# An antibody Fv against flagellar protein FliT

The Fv covers a largely helical surface near the N-terminus of flagellar protein FliT from a Gammaproteobacteria bacterium, where arginines and acidic residues lie among small polar and aliphatic side chains. All structures and binding outcomes here are computed predictions, not measurements.

Target sequence: MSSDRTRQLVEIIGLSKDMLTKARDHEWQRVAELEVARKTLVMRCFQLPTEEQDVAEVAAAIKEILRLNHDVSEIGRQHQDALVKEIRTGNIGRTASAAYLNCAP

Starting design: VH: EVQLVESGGGLMRPGGSLKLSCAASGFTFSDYWMSWVRQTPEKRLEWVAYIFKGGSSTYYADTEKGRFTISRDNAKNTLYLQLSSLKIEDTAMYYCVRGKPGSTILAYWGQGTSVTVSS VL: DIKMTQSPSSMYASLGERVTFTCKASQDITVAVSWFQQRPGKSPKTLIYRAFNLHDGVPSRFSGSGSGQDYSLTISSLEYEDMGVYFCLQYSREPLTFGGGTKLELK

Structure prediction before any mutation:
């Protein structure tokens, strides 16, 4: 895997872990800010196709990101409509809100 | 306790070579990415290089490319910076810096070792 | 290269005051910013990473904020031990680049 993609994946996972920590602390504005930054990095990281020798490492990173997203979404789902509104003002809501609202309510 | 102790600095003439060392203790050295950062006499901080935890990949600031080599010996818990073709502008305090686990986020700084290049 | 601009180069403040340092990046650095403190005669110490997170052992009077290109470090109530120079660093893209620093002096 290229060194740039490795660093980008590390940062994306770091952002995702920070989002979980802030969600547990009810700092939903921070979660939204981290989500915006993560979206930018994800778009940058996957701008070019993944080479075959890197597929396993990229897949492992994506799996970890999805697991962290699920955990954030579960915290958000356990809160009232006001907290759902706060999540929706940030981009955490795109992936976690889709997973959260997939479980509809 | 994390400890990073730099050594090998000194007074050099332009064109000379010098190898800096950083002895690490208090943590599992081979788990961490490492960096060199220098501080000029004007107090500006400049990132020099970093190296992945296994030593497999290295990165350098553009102005240092080709003259400096970062390396590590995980068996000896030691980070190195080989300075070659020294210039007066390489005069600085050189710091060994440990990253946060699995990243280049600068976390713990050594005491520094001084390099002076003058004619 | 991403340029990090810190201004002013010096600040004066009294004990107990709220102090805010600013750092502006030449492009979006996606919260990949760290803050460092350097006391006179000492090596730098890490205060904040990823814009918002306190490094281990850093007092809670320090906090970070910002997004995009604009970032801040705040000391909620200045203490004597907080005197020194404060630097920001972006690690969004290589090369890693520092701001020029802001010196904090007691009024």

Numbering runs sequentially along each chain rather than following an antibody scheme. Each variant is built from and compared with the working design, the best one so far.

## Heavy-chain p.Ser103Val

The p.Ser103Val variant's predicted affinity is about the same as the starting design's. In CDR-H3, Ser103 only grazes target Val10, and valine makes no lasting contact, so little seems to be at stake. Serine stays.

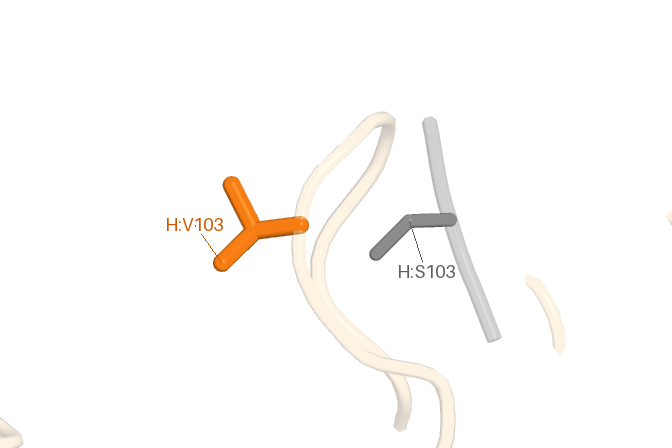
Heavy-chain p.Ser103Val, with the old side chain gray and the new one orange; target residues, blue in close-ups, are too distant to appear here. Dashes in these pictures mark polar contacts in a single prediction; the text counts only contacts that most of the models share.

## Light-chain p.Val31Gly/p.Asn53Gln

Predicted binding after p.Val31Gly/p.Asn53Gln is far weaker. In the working design, Val31 in CDR-L1 rests on target Ala37, and Asn53 in CDR-L2 hydrogen-bonds to target Asp18. Glycine removes a packing side chain and glutamine lengthens a polar one. Either could matter, but the variant has no reliable pose and is dropped.

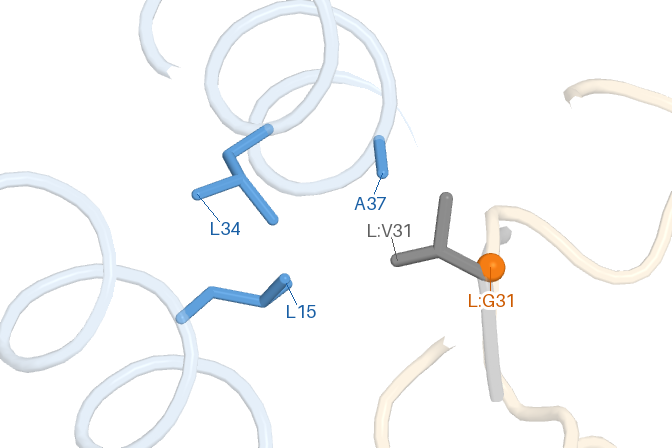
Light-chain p.Val31Gly, overlaid on the working design's pose near target Leu15, Leu34 and Ala37.

## Light-chain p.Arg50Met/p.Tyr91Asp/p.Arg93Ser

Modelling these mutations suggests much poorer binding. Arg50 in CDR-L2 forms salt bridges with target Glu11 and Asp18. In CDR-L3, Tyr91 lies against target Glu11 and Arg93 against target Arg44. Removing the bridges while adding a carboxylate near that glutamate plausibly spoils the charge match, although the new contacts are uncertain. None is kept.

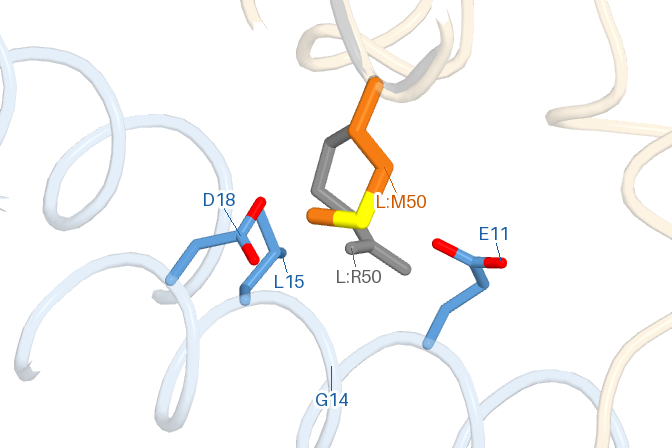
Light-chain p.Arg50Met, overlaid near target Glu11, Gly14, Leu15 and Asp18.

## Light-chain p.Asn53Gln/p.Glu94Gln/p.Leu96Pro

This combination is predicted to destabilize the complex greatly. Neutral glutamine cannot reproduce the salt bridge from CDR-L3 Glu94 to target Arg7, and Asn53's bond to target Asp18 is again at risk. Leu96 has no steady contact, but proline could distort its loop. No dependable pose emerges, and the working design stands.

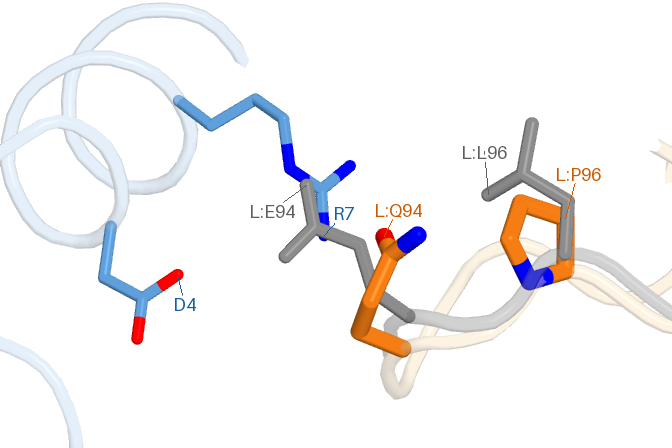
Light-chain p.Glu94Gln/p.Leu96Pro, overlaid near target Asp4 and Arg7.

## Light-chain p.Phe52Leu

The p.Phe52Leu variant's computed affinity roughly matches the working design's. Phe52 in CDR-L2 spans target Arg30 and Leu34, whereas the smaller leucine reaches only the arginine. New packing elsewhere, including light-chain Val31 on target Leu15 and heavy-chain Trp33 on target Thr6, may compensate. Phenylalanine stays.

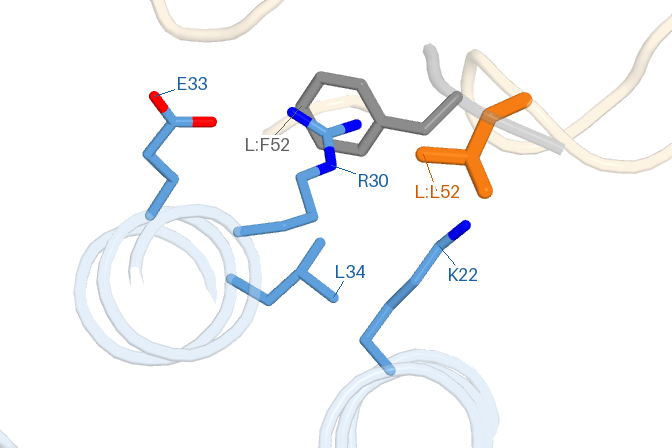
Light-chain p.Phe52Leu beside target Lys22, Arg30, Glu33 and Leu34.

## Heavy-chain p.Phe52Val with light-chain p.Asp28Glu

Binding after this pair is predicted to be much weaker. Heavy-chain Phe52 in CDR-H2 leans on target Thr6, while light-chain Asp28 in CDR-L1 merely brushes target Thr40 and Arg44. Losing the ring is a plausible cause, but neither mutation is tested alone and the variant cannot be placed confidently. Both are discarded.

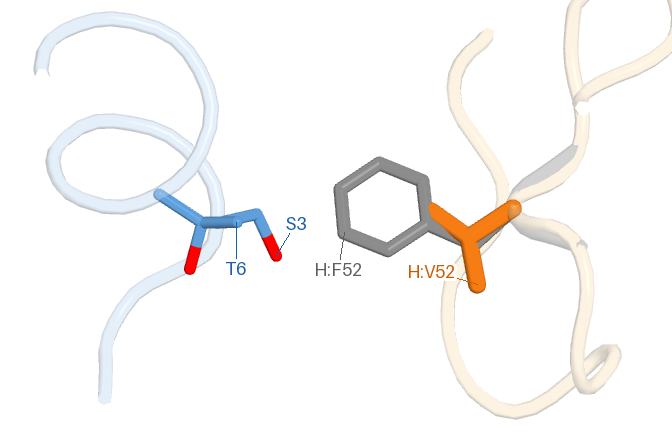
Heavy-chain p.Phe52Val, overlaid near target Ser3 and Thr6.

## Heavy-chain p.Ser103Gly with light-chain p.Arg50His

The calculation points to far poorer binding for this pair. Histidine, shorter and mostly neutral, is unlikely to bridge target Glu11 and Asp18 as light-chain Arg50 does. Glycine may also loosen CDR-H3 near target Val10. The pose is unresolved, and neither mutation is kept.

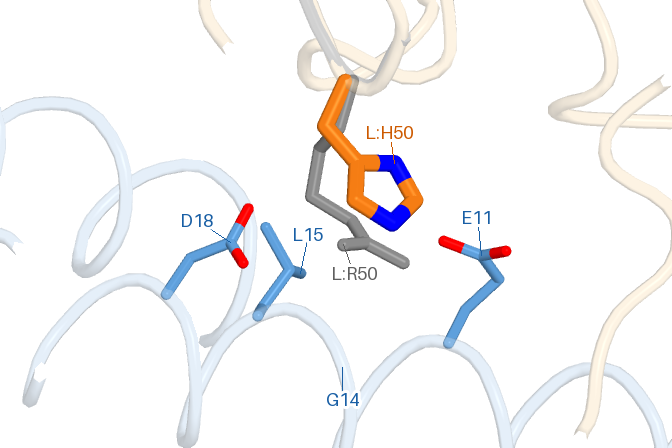
Light-chain p.Arg50His, overlaid near target Glu11, Gly14, Leu15 and Asp18.

## Heavy-chain p.Ile105Leu with light-chain p.Tyr91Arg/p.Ser92Ile

These mutations strongly destabilize the modelled complex. Light-chain Tyr91 and Ser92 make backbone hydrogen bonds to target Arg7, and Ser92 also bonds to target Arg44. Heavy-chain Ile105 only skims target Glu11. Extra positive charge and bulk near two target arginines may be unfavorable, though no trustworthy pose confirms this. The variant is dropped.

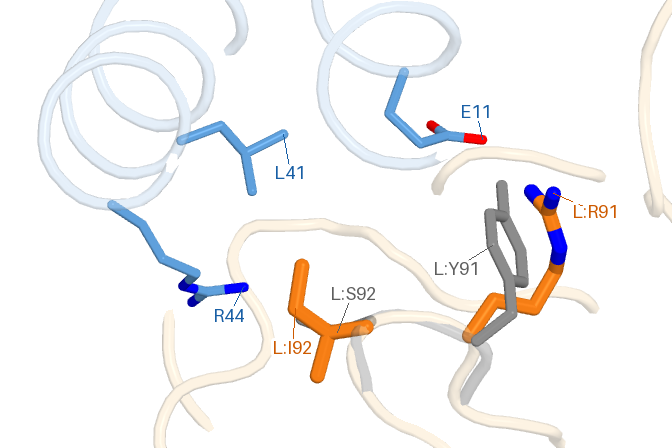
Light-chain p.Tyr91Arg/p.Ser92Ile, overlaid near target Glu11, Leu41 and Arg44.

## Heavy-chain p.Gly102Ala with light-chain p.Arg50Leu/p.Ser92Asp

This variant's expected affinity is far lower than the working design's. Aspartate could in principle pair with target Arg44, but leucine cannot replace light-chain Arg50's salt bridges. Alanine may constrain CDR-H3 where Gly102 grazes target Val10. The variant has no reliable placement and is set aside.

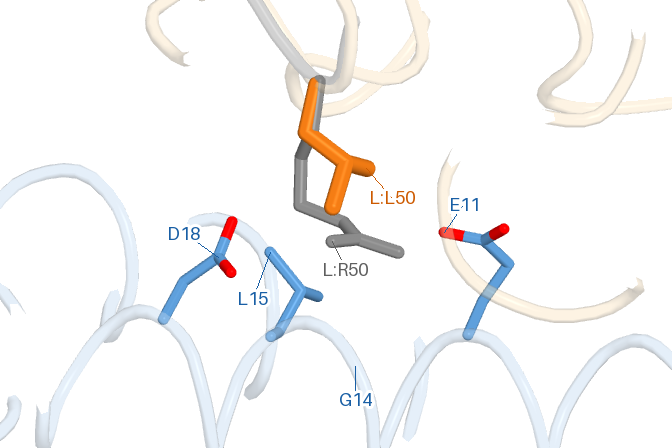
Light-chain p.Arg50Leu, overlaid near target Glu11, Gly14, Leu15 and Asp18.

## Heavy-chain p.Tyr59Phe/p.Ile105Val

Computed binding after p.Tyr59Phe/p.Ile105Val is about the same. Removing the hydroxyl of CDR-H2 Tyr59 costs a hydrogen bond and most of the packing with target Ser3, while Val105 loses a marginal contact with target Glu11. These contacts appear dispensable here, but the working design is unchanged.

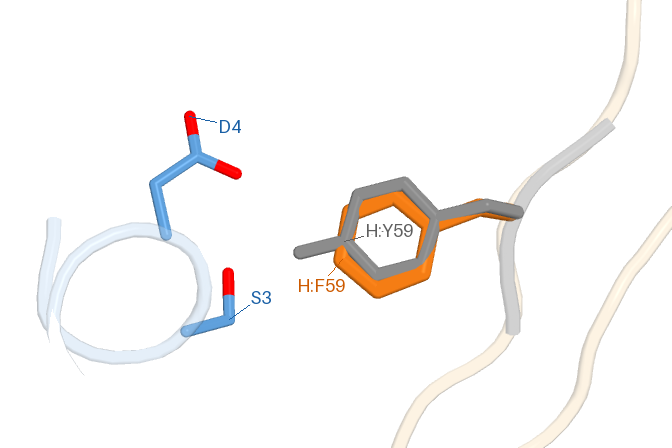
Heavy-chain p.Tyr59Phe beside target Ser3 and Asp4.

## Light-chain p.Asn53Lys

Modelling p.Asn53Lys suggests far poorer binding. Asn53 hydrogen-bonds to target Asp18, and although lysine offers a complementary charge, it yields no convincing pose. The site may need a short side chain, which would also fit the two variants carrying glutamine here. Asparagine stays.

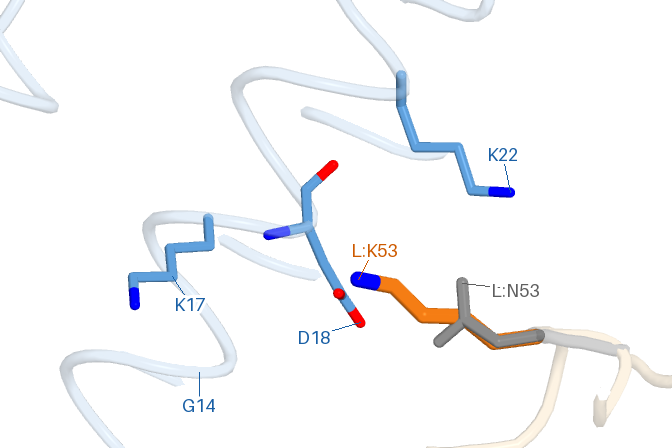
Light-chain p.Asn53Lys, overlaid near target Gly14, Lys17, Asp18 and Lys22.

## Light-chain p.Ser92Val

This mutation leaves the complex's predicted stability about unchanged. Valine keeps the backbone hydrogen bond to target Arg7 but loses serine's bond to target Arg44, and light-chain Arg93 stops packing there. New contacts, including a backbone bond from light-chain Asp28 to target Arg44, may offset this. Serine is retained.

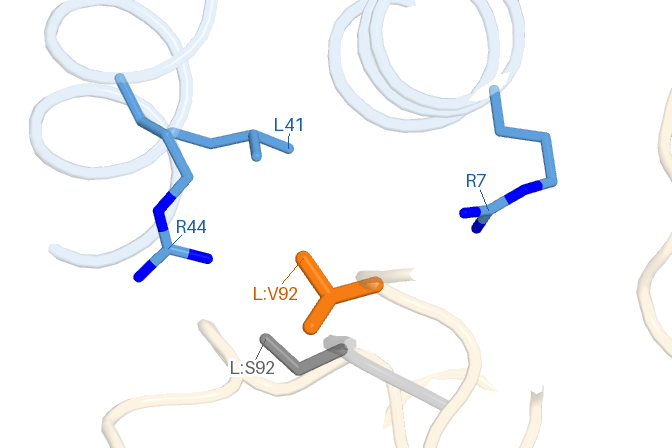
Light-chain p.Ser92Val beside target Arg7, Leu41 and Arg44.

## Heavy-chain p.Thr104Arg with light-chain p.Phe52His

This variant's predicted affinity is much lower. Thr104 in CDR-H3 lightly touches target Arg7, so arginine there could cause repulsion. Histidine may also cover target Arg30 and Leu34 less well than light-chain Phe52 does. The pose is uncertain, and both mutations are dropped.

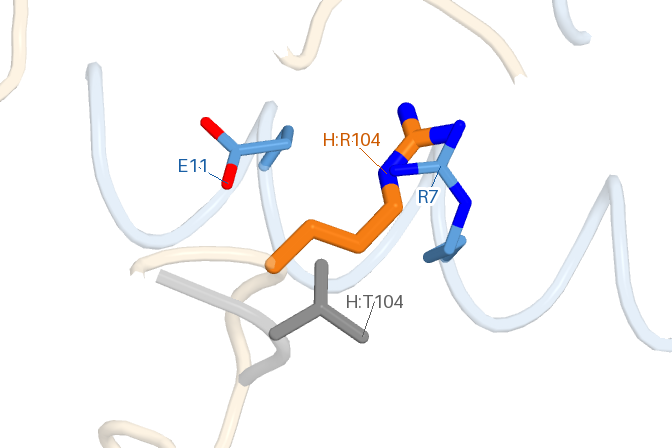
Heavy-chain p.Thr104Arg, overlaid near target Arg7 and Glu11.

## Heavy-chain p.Phe52Tyr/p.Thr104Asp with light-chain p.Arg93Phe

Predicted binding after these mutations is stronger. Heavy-chain Tyr52 keeps the ring against target Thr6 and adds a hydrogen bond to the backbone of target Ser3. Light-chain Phe93 still lies against target Arg44, now without a like charge. Heavy-chain Asp104 makes no steady contact at this stage.

Elsewhere in the light chain, Asp28 gains a backbone bond to target Arg44, and Arg50 loses packing with target Asp18. The added bonds and relieved repulsion may both help, though no mutation can be credited alone. All three enter the working design.

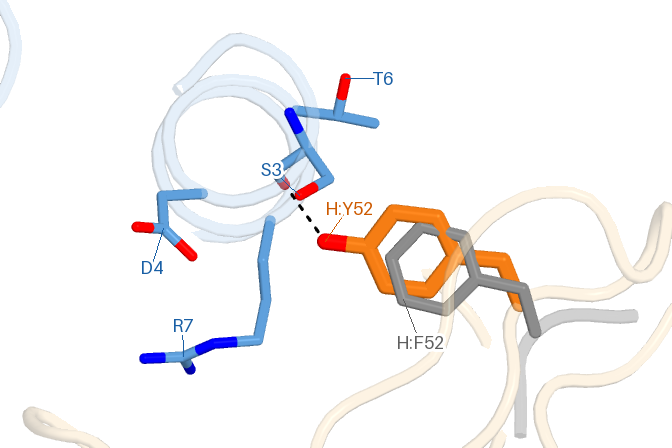
Heavy-chain p.Phe52Tyr beside target Ser3, Asp4, Thr6 and Arg7.

## Light-chain p.Val31Leu

The calculation for p.Val31Leu suggests better binding. Valine packs only against target Ala37, while the longer leucine also reaches target Leu15 and Leu34. Fuller coverage of this hydrophobic patch probably outweighs the lost packing between light-chain Tyr91 and target Glu11. Leucine is carried forward.

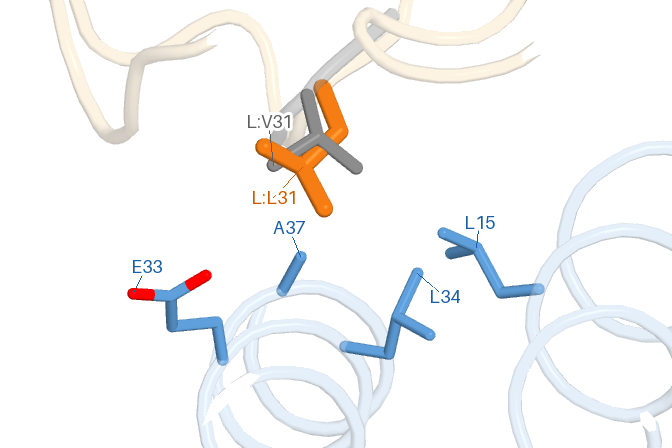
Light-chain p.Val31Leu beside target Leu15, Glu33, Leu34 and Ala37.

## Light-chain p.Tyr91Phe/p.Phe93Arg

This pair is predicted to destabilize the complex severely. Arginine restores a positive charge near target Arg44, and position 91 loses its hydroxyl. Tyr91 bonds to target Arg7 through its backbone, however, and the starting design accommodates Arg93, so the contacts do not fully explain so large a loss. No reliable pose results, and neither mutation is kept.

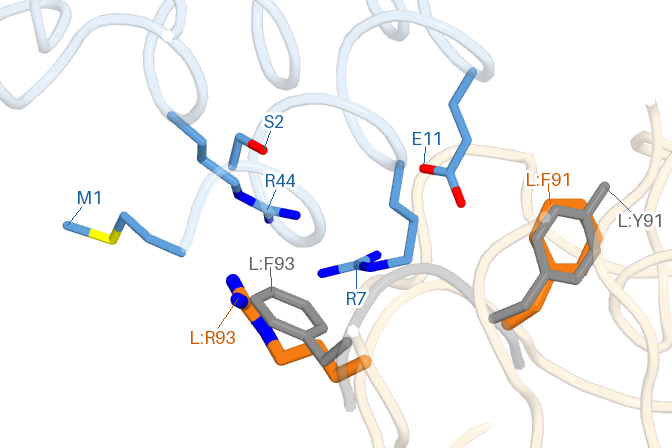
Light-chain p.Tyr91Phe/p.Phe93Arg, overlaid near target Arg7, Glu11 and Arg44.

## Heavy-chain p.Pro101Arg with light-chain p.Ala32Leu

This variant's computed affinity is higher than the working design's. In CDR-L1, Leu32 presses against target Glu11, which alanine scarcely reaches. Light-chain Tyr91 regains its packing there, and light-chain Arg50 bonds to the backbone of target Gly14, although heavy-chain Asp104 now sits near the like-charged target Glu11.

Heavy-chain position 101 has no steady contact before or after. Closer packing may explain the gain, but an indirect effect through CDR-H3 remains possible. Both mutations are kept.

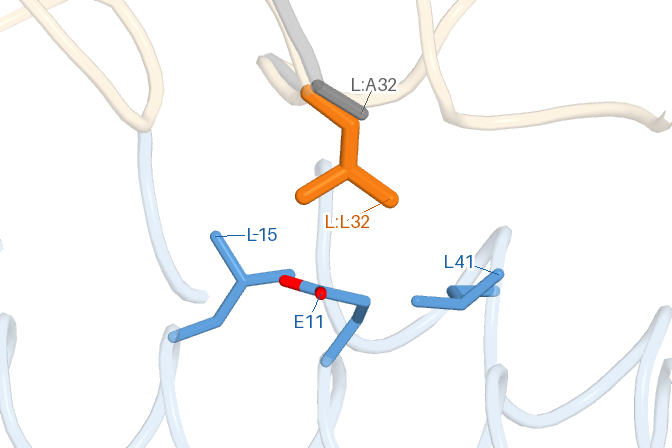
Light-chain p.Ala32Leu beside target Glu11, Leu15 and Leu41.

## The resulting design

The best design combines heavy-chain p.Phe52Tyr/p.Pro101Arg/p.Thr104Asp with light-chain p.Val31Leu/p.Ala32Leu/p.Arg93Phe. Its predicted binding is far better than the starting design's, and its interface is modelled with confidence.

Final design: VH: EVQLVESGGGLMRPGGSLKLSCAASGFTFSDYWMSWVRQTPEKRLEWVAYIYKGGSSTYYADTEKGRFTISRDNAKNTLYLQLSSLKIEDTAMYYCVRGKRGSDILAYWGQGTSVTVSS VL: DIKMTQSPSSMYASLGERVTFTCKASQDITLLVSWFQQRPGKSPKTLIYRAFNLHDGVPSRFSGSGSGQDYSLTISSLEYEDMGVYFCLQYSFEPLTFGGGTKLELK

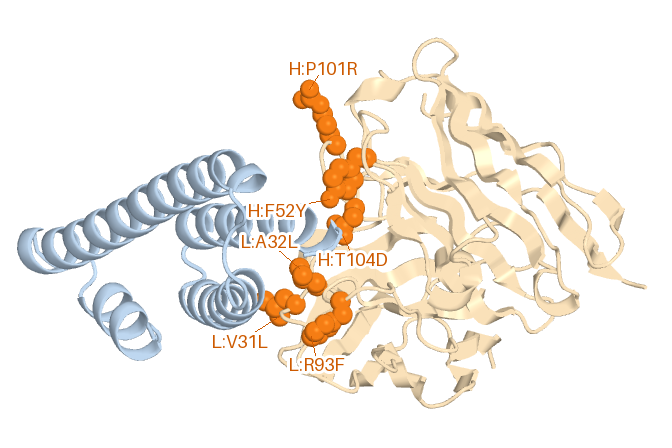
The whole final complex, with FliT pale blue, the Fv pale orange and the mutated side chains as orange spheres.

## What FliT wants from a binder

The predictions favor aromatic and acidic partners around target Arg7. In the final model, heavy-chain Trp33 and Tyr50 lie against it, while light-chain Glu94 and heavy-chain Asp104 form salt bridges with it. Target Asp18 is best served by light-chain Arg50 and the short, neutral Asn53.

They also favor leucine at light-chain 31 to cover target Leu15, Leu34 and Ala37. With support only from combined mutations, they favor leucine at light-chain 32 against target Glu11, an uncharged ring at light-chain 93 against target Arg44, and tyrosine at heavy-chain 52 to reach the target backbone.

The clearest mutation to avoid is light-chain p.Asn53Lys. Every variant replacing light-chain Arg50, Tyr91 or Glu94 also has far weaker predicted binding, as do those adding arginine beside target Arg7 or Arg44, although each carries other mutations too.